Substitutions in a nanobody against a bacterial stress-response A/B barrel protein

A helical surface that mixes charged and nonpolar side chains poses a double problem: a binder has to cover the greasy parts while leaving the charges with suitable partners. The target here, a bacterial stress-response A/B barrel domain-containing protein, presented such a surface to a nanobody. All structures and changes in binding were computed, and none was tested at the bench.

Target sequence: MIRHIVMVKLPQEIRAEAVEAIEAGMAPLPGKLSEIKYMDVGANISSSPKAHDLAIVLDFEDEAGLGVFAADPDHKEVVSYIRSRAESISIVDYVL

Starting nanobody: EVQLVESGGGLVQAGGSLRLSCVASGIELIGILLAWYRQPPGNERDWVATILFKQTEYADSVKGRFTVSRDNAKNTLYLQMNSLEPEDTATYYCWDELHNIWGQGTLVTVSS

Structure prediction before any mutation:
């Protein structure tokens, strides 16, 4: 099992609407892609200056499943949305 | 030189259909919130439809008659307009929310 974690930091002026948009874009993916074994998308509740605004957590059985997710056109559209707006994107993948 | 160019407008009788296109150049539309607006003669520009990813929203006046869609490979936004009514007469504009860019508009005239 592989856990894929993404943390996103967004400009203050678009934060609320961008978090909502990313949540909406991610929501249908588990129903489309059986390779997604777990998904959670969570908005930050911390006031820490080190906090990011959003976390996306995904579990895949293996690297092949992660590859299917990475190549999905609907997922790529969400990635493009994030990349064009985010101040920072941090990623970690690890074995469970 | 980012541009949005609308096409497909024209004169149509009530009950008819038209399909509008908005082709982008200088940018890729993938991941961009896109919208159609319309400006009836002598009136303000009114929101018609929005698309982001596969999520669509419509003004109440066009629900069930109009369909917004996108083809990212062709870098094109579409508006399919069915069951047209005289009150749909307007100049239709596409809008790129991220860059705040408008097209030049395409005129749709619906005759009774």
């Amino acid at each position: 099992m592989i856990r894929h974690i993404v943390m996103v930091k967004l400009p203050q002026e678009i934060r609320a609407e961008a978090v909502e948009a990313i949540e909406a874009g991610m929501a249908p993916l588990p129903g489309k892609l059986s390779e997604i074994k777990y998904m959670d998308v969570g908005a930050n509740i911390s006031s820490s200056p080190k906090a990011h605004d959003l976390a996306i957590v995904l579990d895949f059985e293996d690297e092949a499943g992660l590859g299917v997710f990475a190549a999905d056109p609907d997922h790529k559209e969400v990635v493009s949305y994030i990349r064009s707006r985010a101040e920072s994107i941090s990623i970690v993948d690890y074995v469970l | 030189e980012v541009q949005l160019v609308e096409s497909g407008g024209g004169l149509v009788q009530a009950g008819g259909s038209l399909r509008l296109s908005c082709v982008a150049s200088g940018i890729e539309l993938i991941g961009i919130l896109l919208a159609w607006y319309r400006q009836p003669p002598g009136n303000e520009r009114d929101w018609v439809a929005t698309i982001l990813f596969k999520q669509t929203e419509y003004a109440d006046s066009v629900k069930g008659r109009f369909t917004v869609s996108r083809d990212n490979a062709k870098n094109t936004l579409y508006l399919q307009m069915n069951s047209l009514e005289p009150e749909d007469t307007a100049t239709y504009y596409c809008w790129d929310e991220l860059h705040n860019i408008w097209g030049q508009g395409t005129l749709v005239t619906v005759s009774s």

Residues are numbered sequentially along each chain, without an antibody numbering scheme. In the starting model, the nanobody's CDR1 loop lay along the target from Lys76 to Arg85, CDR2 reached Gly25 and the stretch from Asp74 to Tyr81, and CDR3 met Arg85. Each mutant was compared with the baseline, the best design up to that point.

The first mutant had arginine in place of Gly31 in CDR1, and it was expected to be a much weaker binder. The glycine had hydrogen-bonded through its backbone to the target's Arg85, whereas the mutant could not be placed on the target with confidence. A long, charged side chain may have had no room where the backbone came so close.

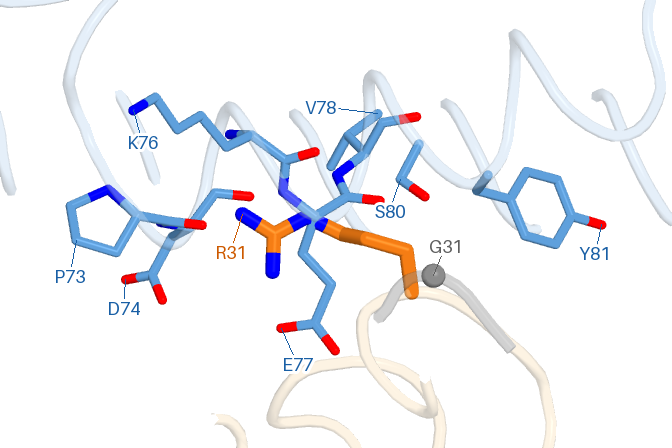
Arginine in place of Gly31, laid onto the baseline pose near the target's Glu77, Ser80 and Tyr81, with the old residue gray, the new one orange and target residues blue. Throughout, dashed lines are the polar contacts of just the one model drawn; the text follows the consensus of the predictions, so the two can differ.

Methionine in place of Gln55 in CDR2 came out ahead in the prediction. The glutamine had only grazed the target's Ala24, and methionine settled against it. An alanine methyl group offers an amide no hydrogen bond, so a flexible nonpolar chain was plausibly the better match. This mutant became the baseline.

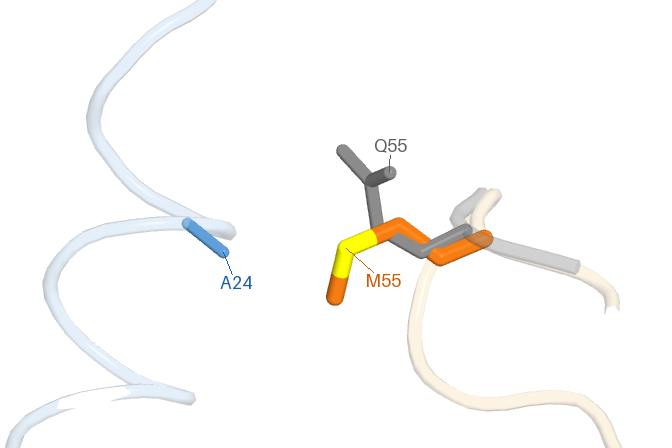
Methionine in place of Gln55, with the target's Ala24.

With tyrosine in place of Leu98 in CDR3, the design scored far below the baseline. Leucine had rested against the target's Arg85, whose side chain has a hydrocarbon stem as well as a charged tip. The mutant had no reliable pose, so a poor fit of the larger, rigid ring could only be inferred.

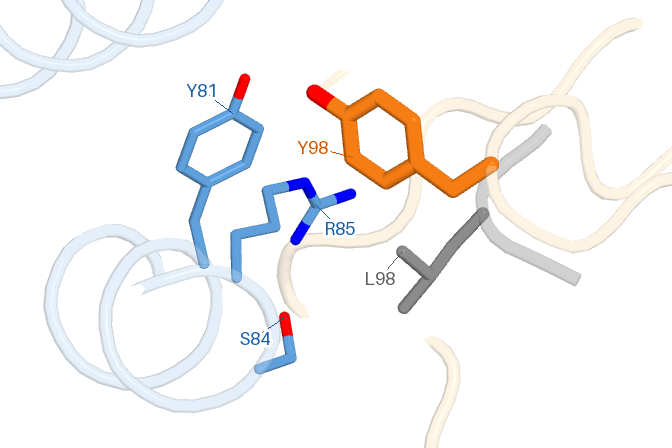
Tyrosine in place of Leu98, laid onto the baseline pose beside the target's Tyr81, Ser84 and Arg85.

Methionine in place of Phe53 in CDR2 was strongly disfavored by the calculation. The ring had lain among the target's Gly25, Glu77, Val78 and Tyr81. Methionine exchanged Gly25 for Ala21 and kept the rest. Elsewhere, the nanobody's Ile30 lost its backbone hydrogen bond to the target's Ser80, and its Lys54 stopped packing against Asp74. A flexible chain may have braced the loops less well than the ring.

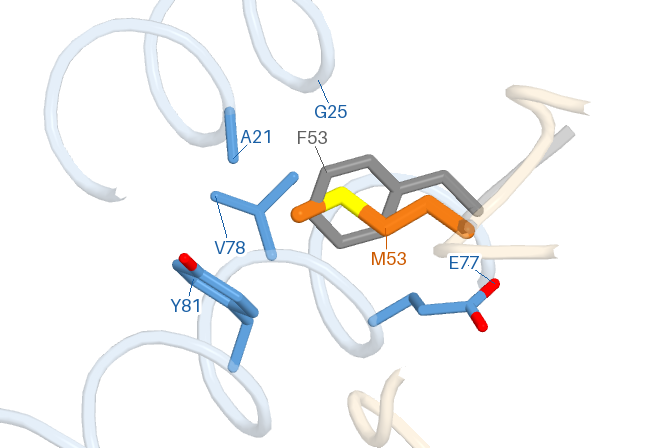
Methionine in place of Phe53, among the target's Ala21, Gly25, Glu77, Val78 and Tyr81.

Tryptophan in place of Lys54 in CDR2 was computed to be highly unfavorable. Lysine had lain against the target's Asp74 and formed a salt bridge with it. Tryptophan turned to the target's Ala24, Gly25 and Pro28, while the nanobody's Phe53 picked up Ala21. The added nonpolar contact apparently did not repay the loss of the charge pair.

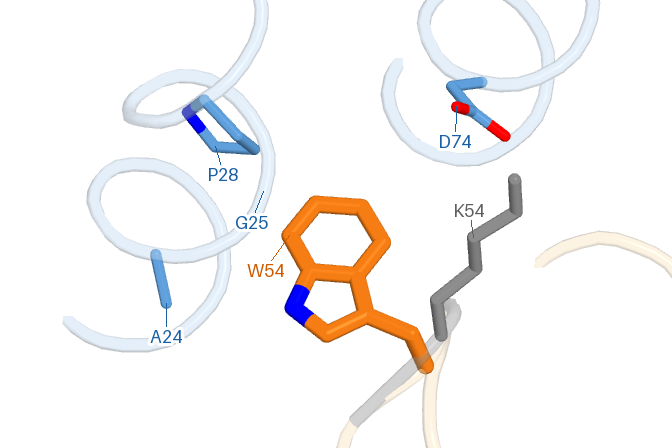
Tryptophan in place of Lys54, with the target's Ala24, Gly25, Pro28 and Asp74.

A mutant with phenylalanine in place of Leu52 in CDR2 fell far behind in the prediction. Leucine had leaned on the target's Tyr81, but with phenylalanine no dependable binding arrangement emerged. Although aromatic rings often pair well, this space may have been too tight for another.

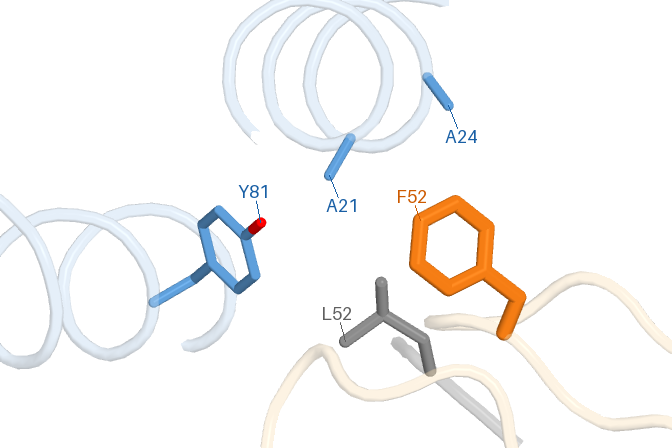
Phenylalanine in place of Leu52, with the target's Ala21, Ala24 and Tyr81.

Glutamine in place of Leu98 was expected to give a far weaker binder. Where leucine had touched the target's Arg85, the mutant offered no trustworthy pose. Glutamine is close to leucine in size, which suggested that excess bulk was not the only way to upset this position and that nonpolar character mattered too.

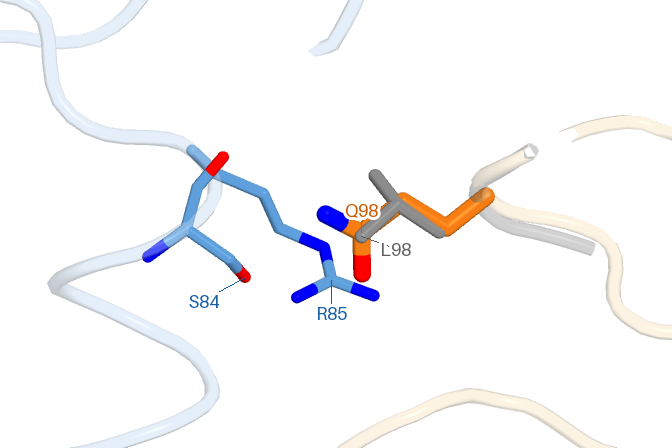
Glutamine in place of Leu98, laid onto the baseline pose beside the target's Ser84 and Arg85.

Isoleucine in place of Phe53 scored about level with the baseline and was not kept. Like methionine, it traded the target's Gly25 for Ala21 and retained Glu77, Val78 and Tyr81. The nanobody's Leu52 gained contact with Glu17 and Ala21, and its Met55 moved from Ala24 to Glu20. Its Gly31 lost the hydrogen bond to Arg85, and its Lys54 no longer packed against Asp74. An aromatic ring thus seemed dispensable. The new packing nearby may have offset the losses, but the contacts at position 53 alone did not explain why isoleucine fared so differently from methionine.

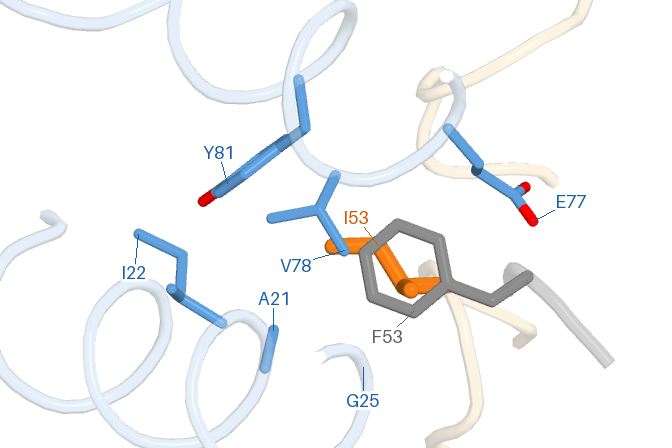
Isoleucine in place of Phe53, among the target's Ala21, Gly25, Glu77, Val78 and Tyr81.

Proline in place of Ile30 in CDR1 made little difference to predicted binding, and isoleucine stayed. It had lain against the target's Glu77 and Ser80, with a backbone hydrogen bond to the serine, while proline only brushed them. Either those contacts contributed little or a stiffer loop made up for them.

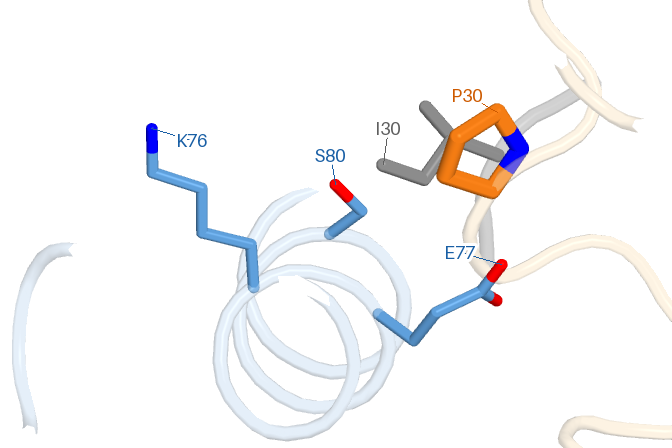
Proline in place of Ile30, with the target's Lys76, Glu77 and Ser80.

The calculation heavily disfavored serine in place of Leu98. Again the complex was too uncertain to show what replaced leucine's contact with the target's Arg85. With a larger, a similar-sized and a smaller side chain all scoring poorly, each carrying a polar group, the likeliest reading was that this spot suited a nonpolar residue of leucine's shape.

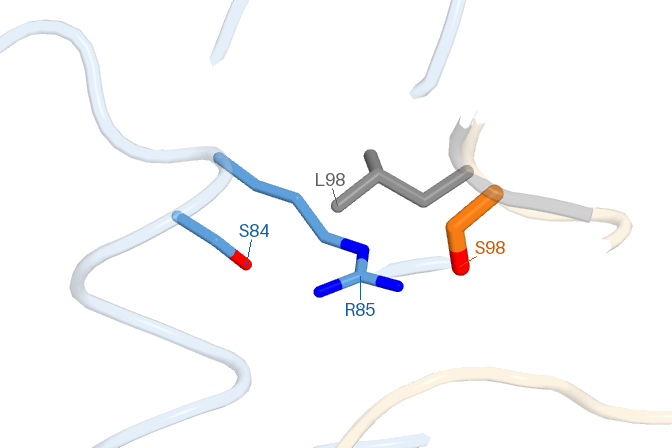
Serine in place of Leu98, laid onto the baseline pose beside the target's Ser84 and Arg85.

Glutamate in place of Leu33 in CDR1 scored below the baseline. Leucine had made only marginal contact with the target's Arg85. Glutamate formed no salt bridge with that arginine and sat near the target's Glu17, where like charges probably repelled. The nanobody's Ile30 also lost its backbone hydrogen bond to Ser80.

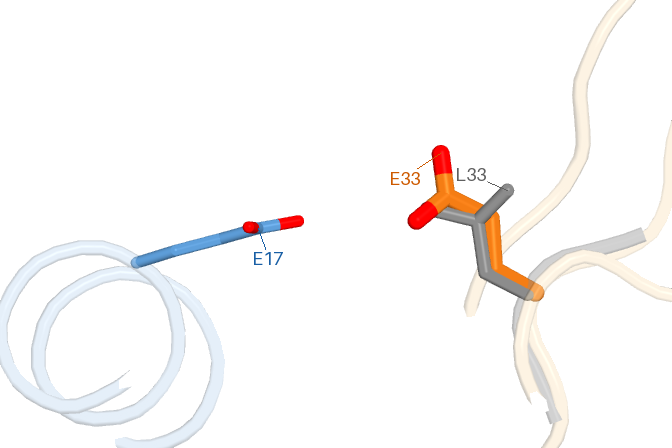
Glutamate in place of Leu33, with the target's Glu17.

Serine in place of Lys54 came out behind in the prediction. The short, neutral side chain gave up the salt bridge and packing with the target's Asp74 and found no lasting partner, although the nanobody's Phe53 gained Ala21. As with tryptophan, the missing charge pair was the likely cost.

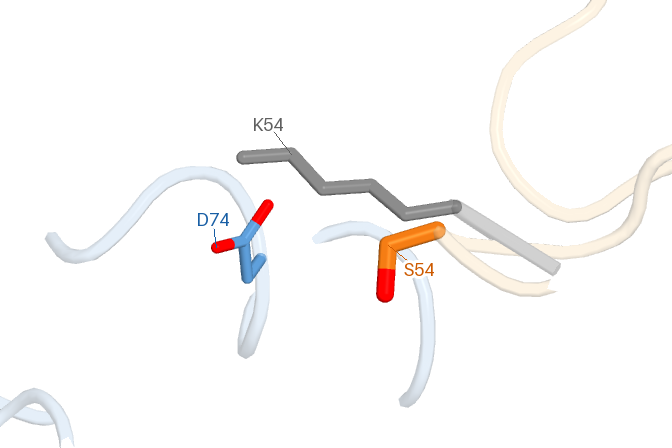
Serine in place of Lys54, with the target's Asp74.

Leucine in place of Gly31 was computed to be very unfavorable. In this baseline the glycine backbone hydrogen-bonded to the target's Glu77 and Arg85, and the mutant had no convincing pose. Since a neutral side chain fared as badly as arginine, the cause was probably crowding, or a backbone shape that only glycine adopts easily.

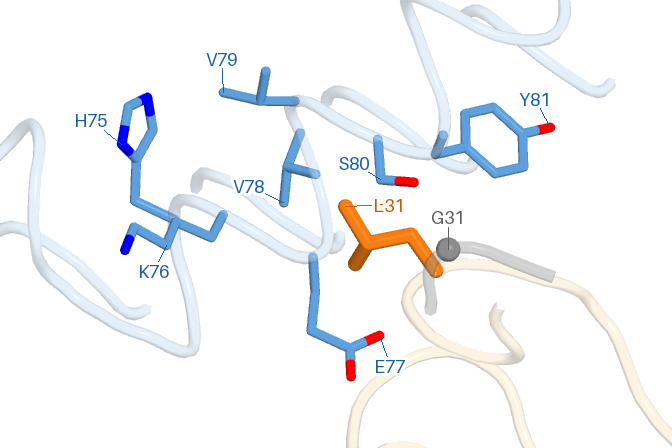
Leucine in place of Gly31, laid onto the baseline pose by the target helix running from His75 to Tyr81.

Glutamine in place of Ile32 in CDR1 was favored by the calculation. Isoleucine had scarcely reached the target's Arg85, whereas glutamine hydrogen-bonded to both Ser84 and Arg85. An amide can donate and accept hydrogen bonds, which suited this polar end of the helix and seemingly outweighed the loss of the bond between the nanobody's Gly31 and Arg85. The substitution joined Met55 in the new baseline.

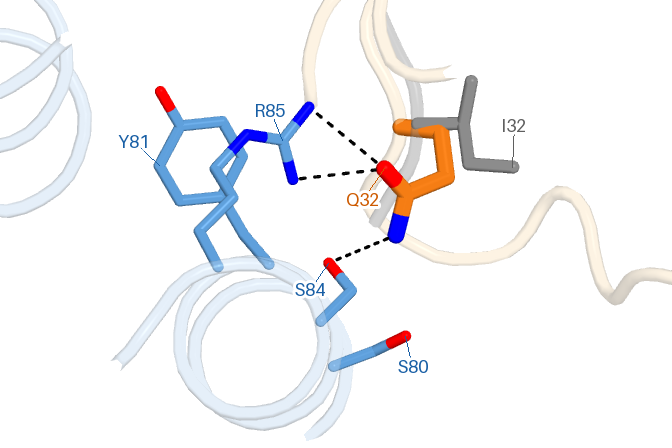
Glutamine in place of Ile32, with the target's Ser80, Tyr81, Ser84 and Arg85.

With aspartate in place of Leu33, the nanobody was expected to be a much weaker binder. Leucine's glancing contact with the target's Arg85 gave way to a negative charge near Glu17, as it had with glutamate. Repulsion fitted both results, although the contacts did not show why the drop was larger here.

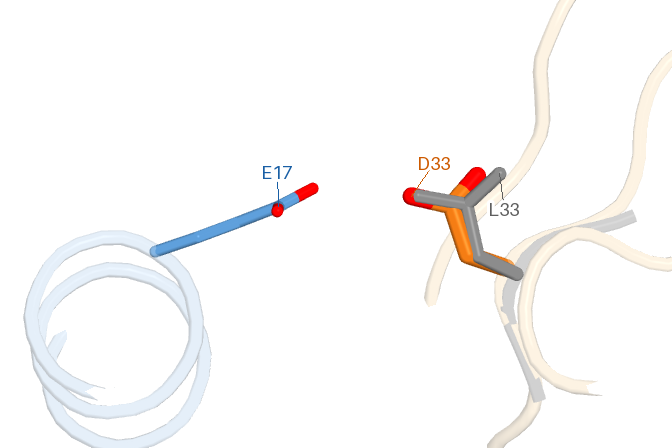
Aspartate in place of Leu33, with the target's Glu17.

Arginine in place of Lys54 was computed to be roughly neutral, and lysine was retained. Both lay against the target's Asp74, formed the salt bridge and sat near the like charge of its Lys32. The nanobody's Gly31 also gained a backbone hydrogen bond to Glu77. Set beside tryptophan and serine, this suggested that a long, positive side chain was what counted.

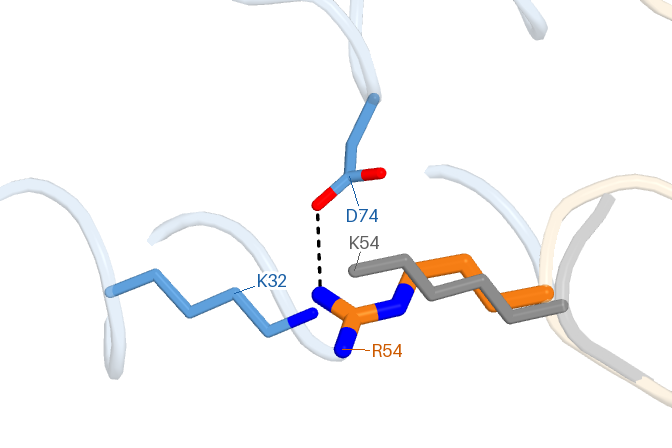
Arginine in place of Lys54, with the target's Lys32 and Asp74.

The best design overall carried methionine in place of Gln55 and glutamine in place of Ile32. It came out far ahead of the starting nanobody in the prediction, although its modelled interface was only moderately confident.

Final nanobody: EVQLVESGGGLVQAGGSLRLSCVASGIELIGQLLAWYRQPPGNERDWVATILFKMTEYADSVKGRFTVSRDNAKNTLYLQMNSLEPEDTATYYCWDELHNIWGQGTLVTVSS

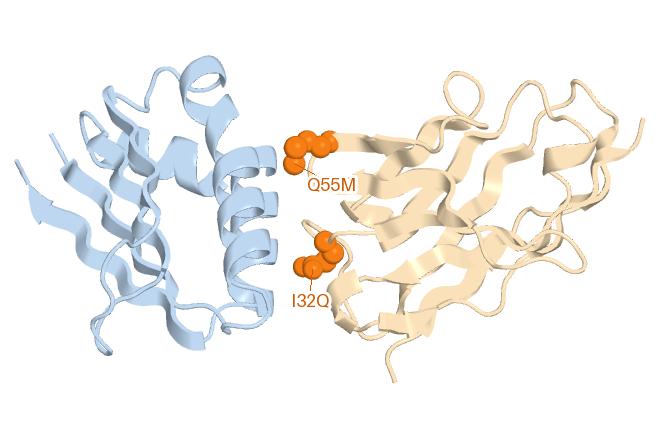
The final complex, with the target pale blue, the nanobody pale orange and the substituted side chains as orange spheres.

Against this target, the predictions favored a nonpolar center with well-matched polar edges. At the center, they favored leucine at nanobody position 52 against the target's Tyr81, and phenylalanine or isoleucine at 53 over Glu77, Val78 and Tyr81. Around it, they favored lysine or arginine at 54 for Asp74, methionine at 55 for Ala24, glutamine at 32 for Ser84 and Arg85, leucine at 98 against Arg85, and glycine at 31. Position 30 accepted proline as well as isoleucine. The model also paired the framework's Arg70 and Asn72 with the target's Glu77, and CDR3's Glu97 with Arg85, but these were never varied.

The predictions disfavored bulky side chains at 31, phenylalanine at 52, methionine at 53, loss of the positive charge at 54, polar replacements at 98 and an acid at 33 near the target's Glu17. Both computed gains came where a side chain had hardly touched the target and its replacement matched the chemistry within reach.